# Minibinder variants against an HTH arsR-type protein

The target is an HTH arsR-type domain-containing protein from Bacilli.

Target sequence: MTTPALHQIKTEFDSVQPFLLAVGDEKRQAIIIALLHDTSGHGLRVGDLTATTRLSRPAVSHHLKLLKEAGIVAIRAEGTKNYYVLANIQPALQNLRSLADDMLTFLSTKENAQ

Starting binder: SEELLEEYMKSAEEAREAAKDAGNPKLEQFFKSFKFAGVAFYHVGDEDLLEKLIKVQKKFFKLLEKEIAEAEANN

Predicted complex (target, then binder):
């Protein structure tokens, strides 16, 4: 395995790490799961999420801000009401898939060399 | 499937513990994030990604286990 392969893996790691850190929190996962199970068709408000997750309103708002900054949730505004929905995370999943593929190739080469 | 998620969670936790035992807090945080991210991936239904991630976790576990064993043998 060459230096270009390690450089590519580091680049991919750096690109996925913010996404992984954002979803790698138990409280934020509770919010994501609540949004995944939403059947209303218009998303959930902070109040809906506090009831579902049993987190305080400031905690829910804080985690939603972090999830929005990471591109995991989006806001759908209807007048004065903000509804939160899952964003399209397929690009982030594809980046993670590329990292996994490159890591598997590298680790297999290193395992065989020993 | 629920079995695939269980395997993913187990392999991620084993890799996290191995990274902790190796004294690598950045790698430990990576696998902790990996573990929780898999719950989200399971709910979106991307089982091919989960399978790839399980392989990554298992290979990292083997590499770390080998490095820990070599360090202990040199003490």
């Amino acid at each position: 395995m060459t230096t270009p392969a390690l450089h590519q893996i580091k680049t991919e790691f750096d690109s996925v790490q913010p996404f992984l850190l954002a979803v790698g929190d138990e409280k934020r996962q509770a919010i994501i799961i609540a949004l995944l199970h939403d059947t209303s068709g218009h998303g959930l408000r902070v109040g809906d999420l506090t009831a579902t997750t049993r987190l305080s309103r400031p905690a829910v708002s804080h985690h939603l801000k972090l999830l929005k900054e990471a591109g995991i949730v989006a806001i759908r505004a209807e007048g004065t009401k903000n509804y939160y929905v899952l964003a399209n995370i397929q690009p982030a999943l594809q980046n993670l898939r590329s990292l996994a593929d490159d890591m598997l190739t590298f680790l297999s080469t290193k395992e065989n060399a020993q | 499937s629920e079995e695939l998620l269980e395997e993913y969670m187990k392999s991620a936790e084993e890799a996290r513990e191995a990274a902790k035992d190796a004294g690598n807090p950045k790698l430990e945080q990576f696998f902790k994030s990996f573990k929780f991210a898999g719950v989200a991936f399971y709910h979106v239904g991307d089982e091919d990604l989960l399978e790839k991630l399980i392989k990554v976790q298992k290979k990292f576990f083997k590499l770390l286990e080998k490095e820990i064993a070599e360090a202990e043998a040199n003490n």

All structures and effects on binding here are computational predictions, not measurements.

## 1. Positions 52 and 66

The first design changes K to D at position 52 and K to R at position 66, both in binder helix 3. K52 lies against target R97, a like charge, and forms a salt bridge with target D101, while K66 touches target Q114.

Predicted binding is reduced, so the starting binder remains the current lead. The model cannot place the variant reliably. D52 may repel target D101, but its effect cannot be separated from that of R66.

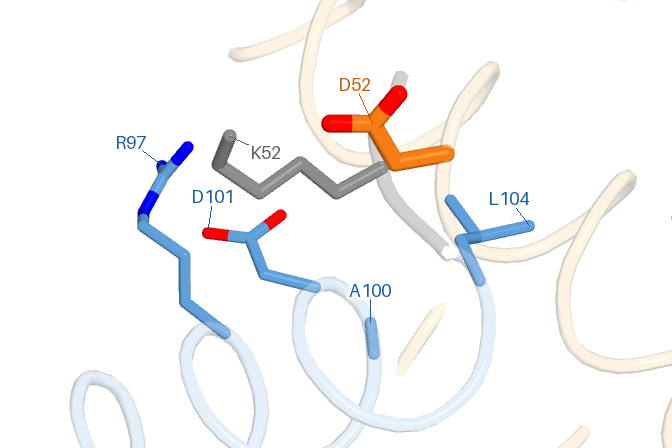
K to D at position 52 near target R97, A100, D101 and L104, with the old side chain gray, the new one orange and target residues blue. These views use one predicted model apiece and draw its polar contacts as dashes; the discussion ignores those that don't recur across predictions.

## 2. Positions 41 and 43

Binder helix 2 takes F to Y at position 41 and H to Y at position 43. F41 rests against target F19, L93 and L96, and H43 against target I33 and L36.

The calculation disfavors the pair, and it is dropped. No dependable binding geometry emerges, though a hydroxyl among the nonpolar neighbors of position 41 could be costly.

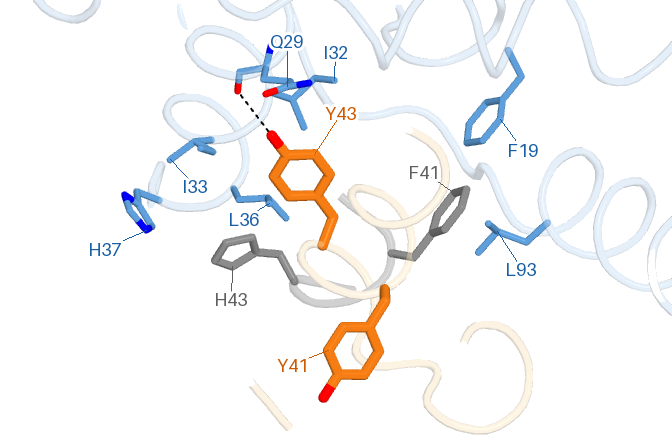
F to Y at position 41 and H to Y at position 43, with target F19, I33, L36 and L93.

## 3. Positions 63 and 66

This design combines L to E at position 63 with K to E at position 66, late in helix 3. L63 only grazes target L107 and K110, and K66 meets target Q114.

By the model, it is less likely to bind than the current lead, which stays. Its placement is uncertain, so repulsion between the added acids and target E111 is only a possibility.

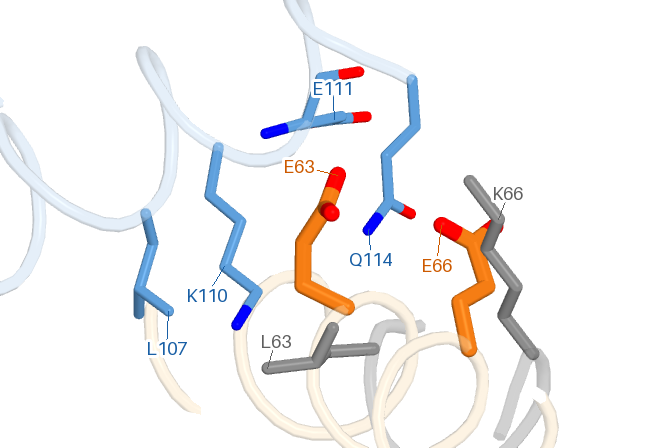
L to E at position 63 and K to E at position 66, overlaid on the earlier pose beside target L107, K110, E111 and Q114.

## 4. Positions 36 and 41

The substitutions are F to Y at position 36 and F to I at position 41, in helix 2. F36 contacts target G24 and Q29, with a backbone hydrogen bond to the latter. F41 sits against target F19, L93 and L96.

Predicted binding is improved, and this design becomes the current lead. Y36 extends across target G24, D25, E26 and Q29, while I41 only brushes target L93 and L96. Binder S33 gains a hydrogen bond to the backbone of target L20, and binder H43 loses target I33. Tyrosine plausibly suits the polar patch it reaches, but either substitution could account for the gain.

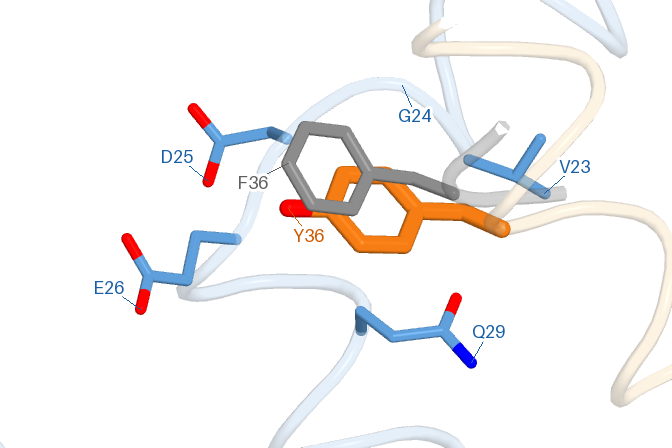
F to Y at position 36, with target V23, G24, D25, E26 and Q29.

## 5. Position 49

Next comes L to W at position 49, early in helix 3, where the leucine leans on target R97.

The substitution is predicted to destabilize the complex greatly and is not kept. The model finds no convincing arrangement for the pair of proteins, perhaps because tryptophan is too bulky for this site.

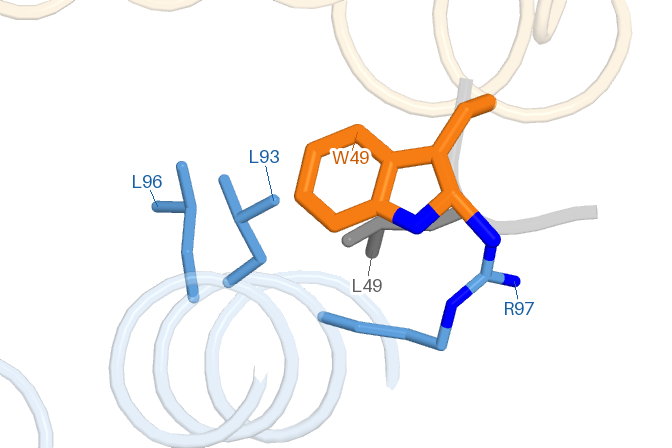
L to W at position 49, with target L93, L96 and R97.

## 6. Position 59

This design changes K to R at position 59 in helix 3. The lysine lies along target L104 and L107 and forms a salt bridge with target E111.

Predicted binding is essentially unchanged, and K59 stays. Arginine keeps those contacts and adds a hydrogen bond to target S108, suggesting that either long, positive side chain serves.

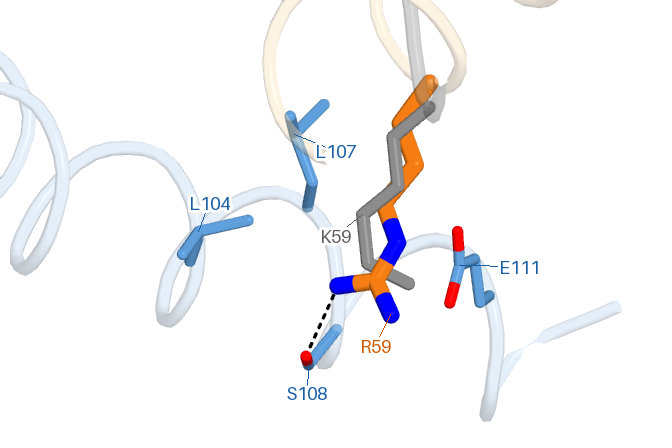
K to R at position 59, with target L104, L107, S108 and E111.

## 7. Position 34

The substitution is F to L at position 34 in helix 2, where the ring contacts target L20 and L96.

It is predicted to strengthen binding greatly, and the design becomes the current lead. L34 retains only target L96. Binder F30 gains target L99, while binder V39 loses target Q29. The smaller side chain may let F30 settle further into the hydrophobic surface, although the contacts alone do not explain so large a gain.

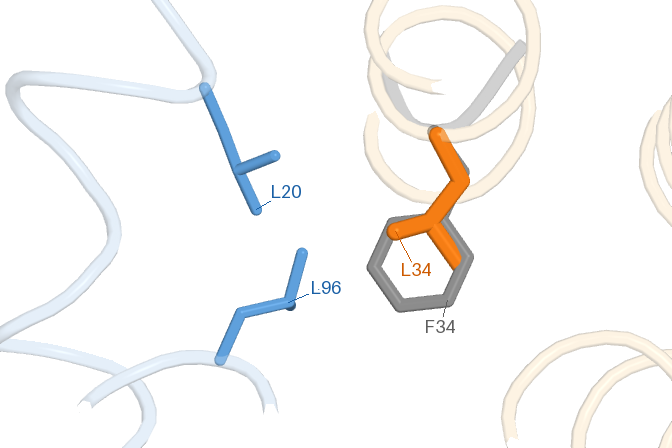
F to L at position 34, with target L20 and L96.

## 8. Positions 41 and 53

This design pairs I to F at position 41 with L to D at position 53. I41 now touches target L93, and L53, in helix 3, touches target L96.

Predicted binding is sharply reduced, so the current lead stands. F41 reaches target L93 and L96, but D53 merely skims target A100. Binder L34, Y36 and V44 lose target L96, V23 and I89, respectively. A charge facing a hydrophobic surface is a likely cause, though the restored phenylalanine may contribute.

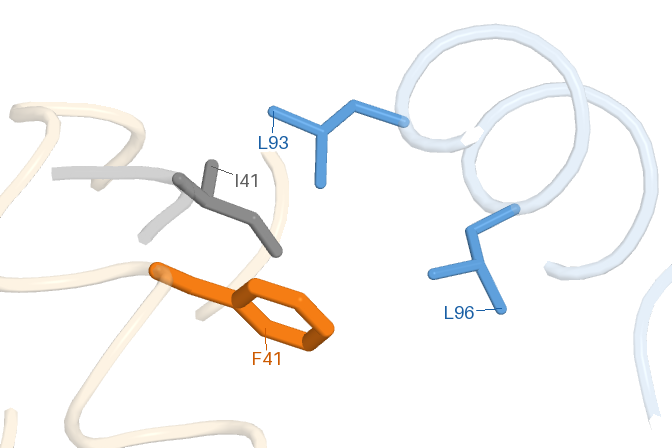
I to F at position 41, with target L93 and L96.

## 9. Positions 49 and 53

Helix 3 takes L to F at position 49 and L to I at position 53. L49 rests on target L93 and R97, and L53 on target L96.

This combination is disfavored by the calculation and set aside. F49 adds target L96, which I53 now scarcely reaches. Among other shifts, binder H43 gains a hydrogen bond to target H37, while binder Y36 loses its backbone hydrogen bond to target Q29. Both replacements are hydrophobic, so shape appears to matter too.

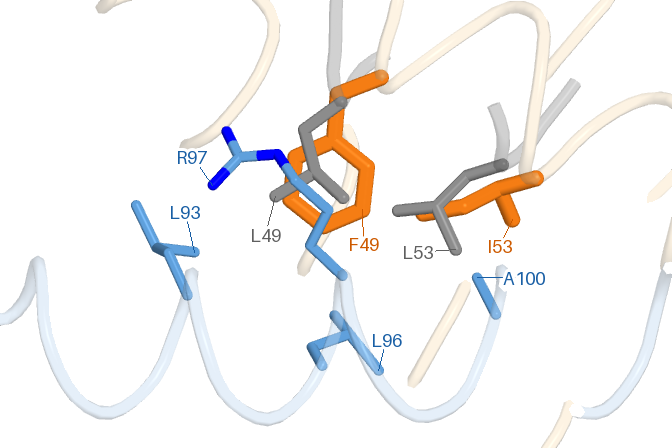
L to F at position 49 and L to I at position 53, with target L93, L96, R97 and A100.

## 10. Positions 49 and 66

Here the substitutions are L to D at position 49 and K to L at position 66. L49 contacts target L93 and R97, and K66 hydrogen-bonds to target Q114.

The design is far less likely to bind, by the model, and neither substitution is kept. D49 forms a salt bridge with target R97 but gives up target L93, and L66 has no lasting contact. The charge pair may be poor compensation for lost hydrophobic packing.

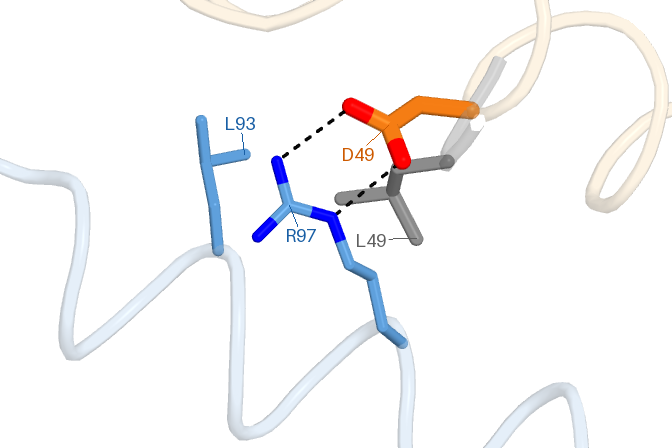
L to D at position 49, with target L93 and R97.

## 11. Position 66

This design makes K to E at position 66 alone, replacing the lysine that hydrogen-bonds to target Q114.

Predicted binding is about the same, and the current lead is retained. E66 makes no persistent contact, so that bond seems dispensable. This points toward positions 63 and 49 as the sources of the losses in designs 3 and 10, without proving either case.

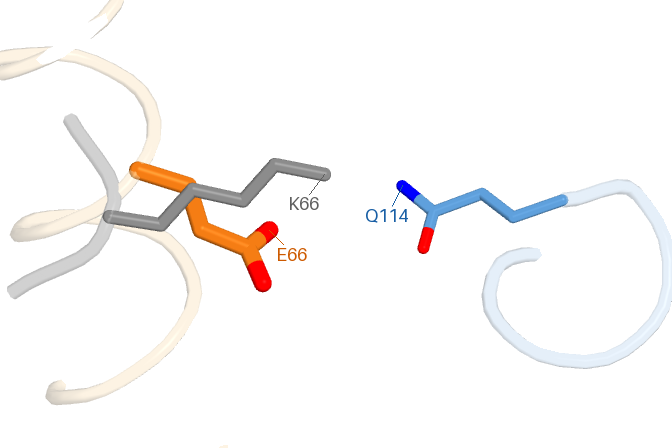
K to E at position 66, with target Q114.

## 12. Position 49

The single substitution is L to E at position 49, whose leucine sits against target L93 and R97.

It is predicted to weaken binding severely, so L49 stays. E49 touches only target R97, and the neighboring binder D48 loses its salt bridge to that arginine. Together with the W, F and D variants, this suggests that the site needs a hydrophobic side chain of moderate size, despite the nearby positive charge.

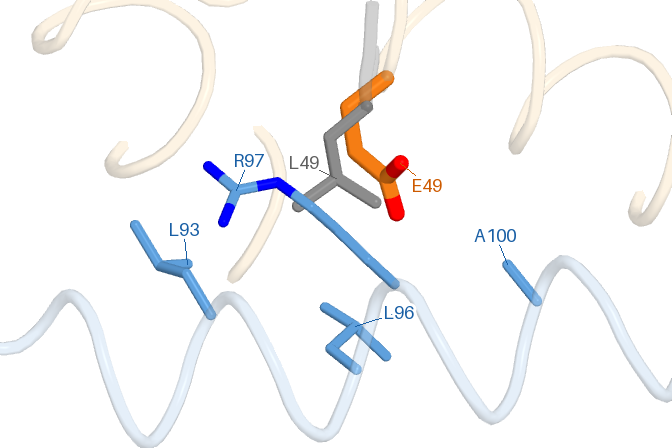
L to E at position 49, with target L93, L96, R97 and A100.

## 13. Positions 29 and 30

Helix 2 takes Q to S at position 29 and F to L at position 30. Binder Q29 lightly touches target G24, whereas F30 spans target F13, L20, L99 and M103.

The pair is predicted to destabilize the complex and is not carried forward. S29 has no stable partner, and L30 keeps only target F13. Leucine probably cannot cover the patch that the ring fills, though the serine's effect is not isolated.

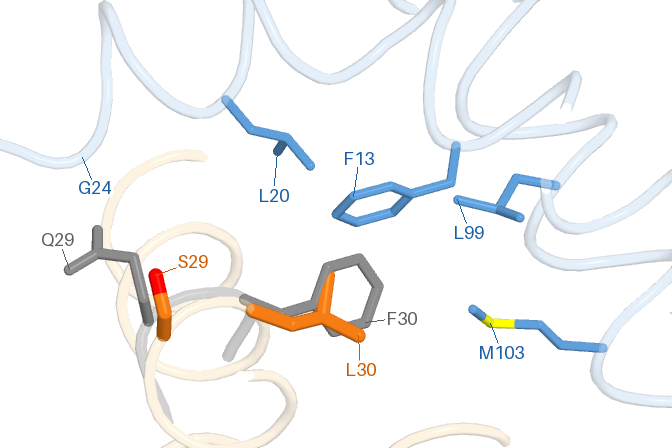
Q to S at position 29 and F to L at position 30, with target F13, L20, G24, L99 and M103.

## 14. Position 40

This design changes A to L at position 40 in helix 2, where alanine just reaches target I89.

The calculation favors it, and it becomes the current lead. L40 nestles against target F19, I32 and I89, while binder I41 loses target L93. The longer side chain likely fills a hydrophobic hollow that alanine leaves open.

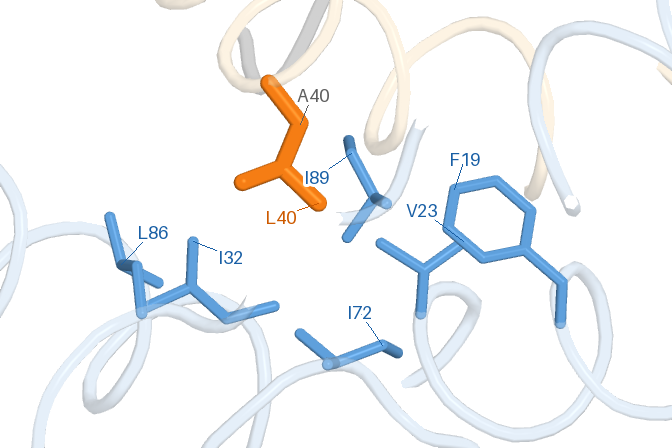
A to L at position 40, with target F19, V23, I32, I72, L86 and I89.

## 15. Position 48

The substitution is D to A at position 48 in helix 3, where aspartate forms a salt bridge with target R97.

Predicted binding is effectively unchanged, and D48 stays. A48 has no consistent target contact. The bridge may be redundant, since binder D46 also pairs with target R97 in the current lead.

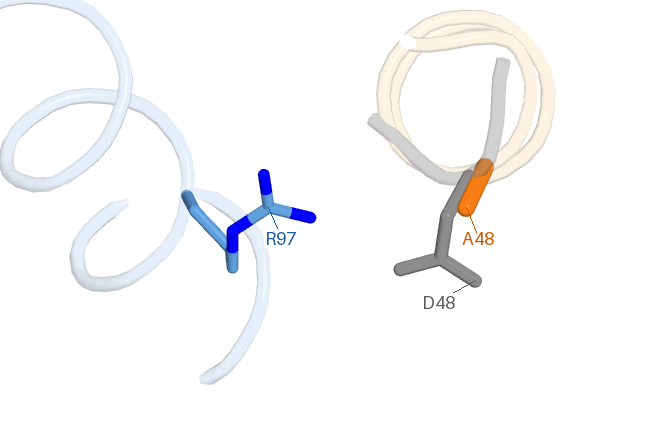
D to A at position 48, with target R97.

## 16. Position 55

This design changes K to F at position 55 in helix 3, where lysine lies against target L104.

The calculation shows no clear preference, so K55 stays. F55 touches the same leucine, and binder F30 loses target M103. The ring apparently offers little beyond what the lysine's hydrocarbon stem provides.

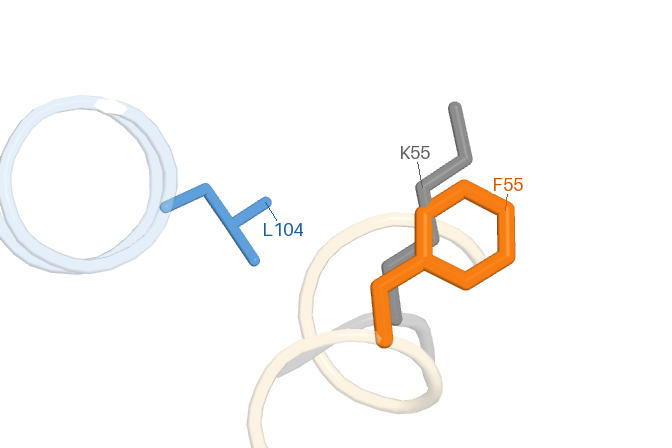
K to F at position 55, with target L104.

## What the predictions favor

The best overall is design 14: SEELLEEYMKSAEEAREAAKDAGNPKLEQFFKSLKYAGVLIYHVGDEDLLEKLIKVQKKFFKLLEKEIAEAEANN

It carries F to L at position 34, F to Y at position 36, A to L at position 40 and F to I at position 41. Its predicted binding is greatly improved over the start, and its interface is modelled with confidence.

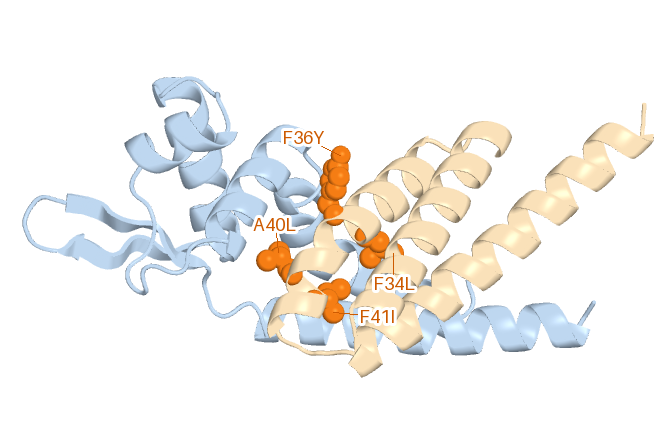
The final complex, with the target pale blue, the binder pale orange and side chains that differ from the start as orange spheres.

The predictions favor a closely fitted hydrophobic face on binder helices 2 and 3. On helix 2, that means an aromatic F30 across target F13, L20, L99 and M103, leucine rather than phenylalanine at 34, and leucine at 40 against target F19, I32 and I89. Y36, along target V23 to E26 and Q29, is favored together with I41, though neither is tested alone.

On helix 3, leucines at 49 and 53 cover target L93 and L96, and binder V56 and F60, never varied, continue the face toward target L107. Binder K52 pairs with target D101, and either K or R at 59 pairs with target E111. Binder positions 48, 55 and 66 each tolerate the single substitution tried.

The predictions argue against acidic or bulky aromatic residues at 49. On the weaker evidence of paired substitutions, they also discourage acids at 52, 53 and 63, isoleucine at 53, tyrosines at 41 and 43, and a smaller side chain at 30.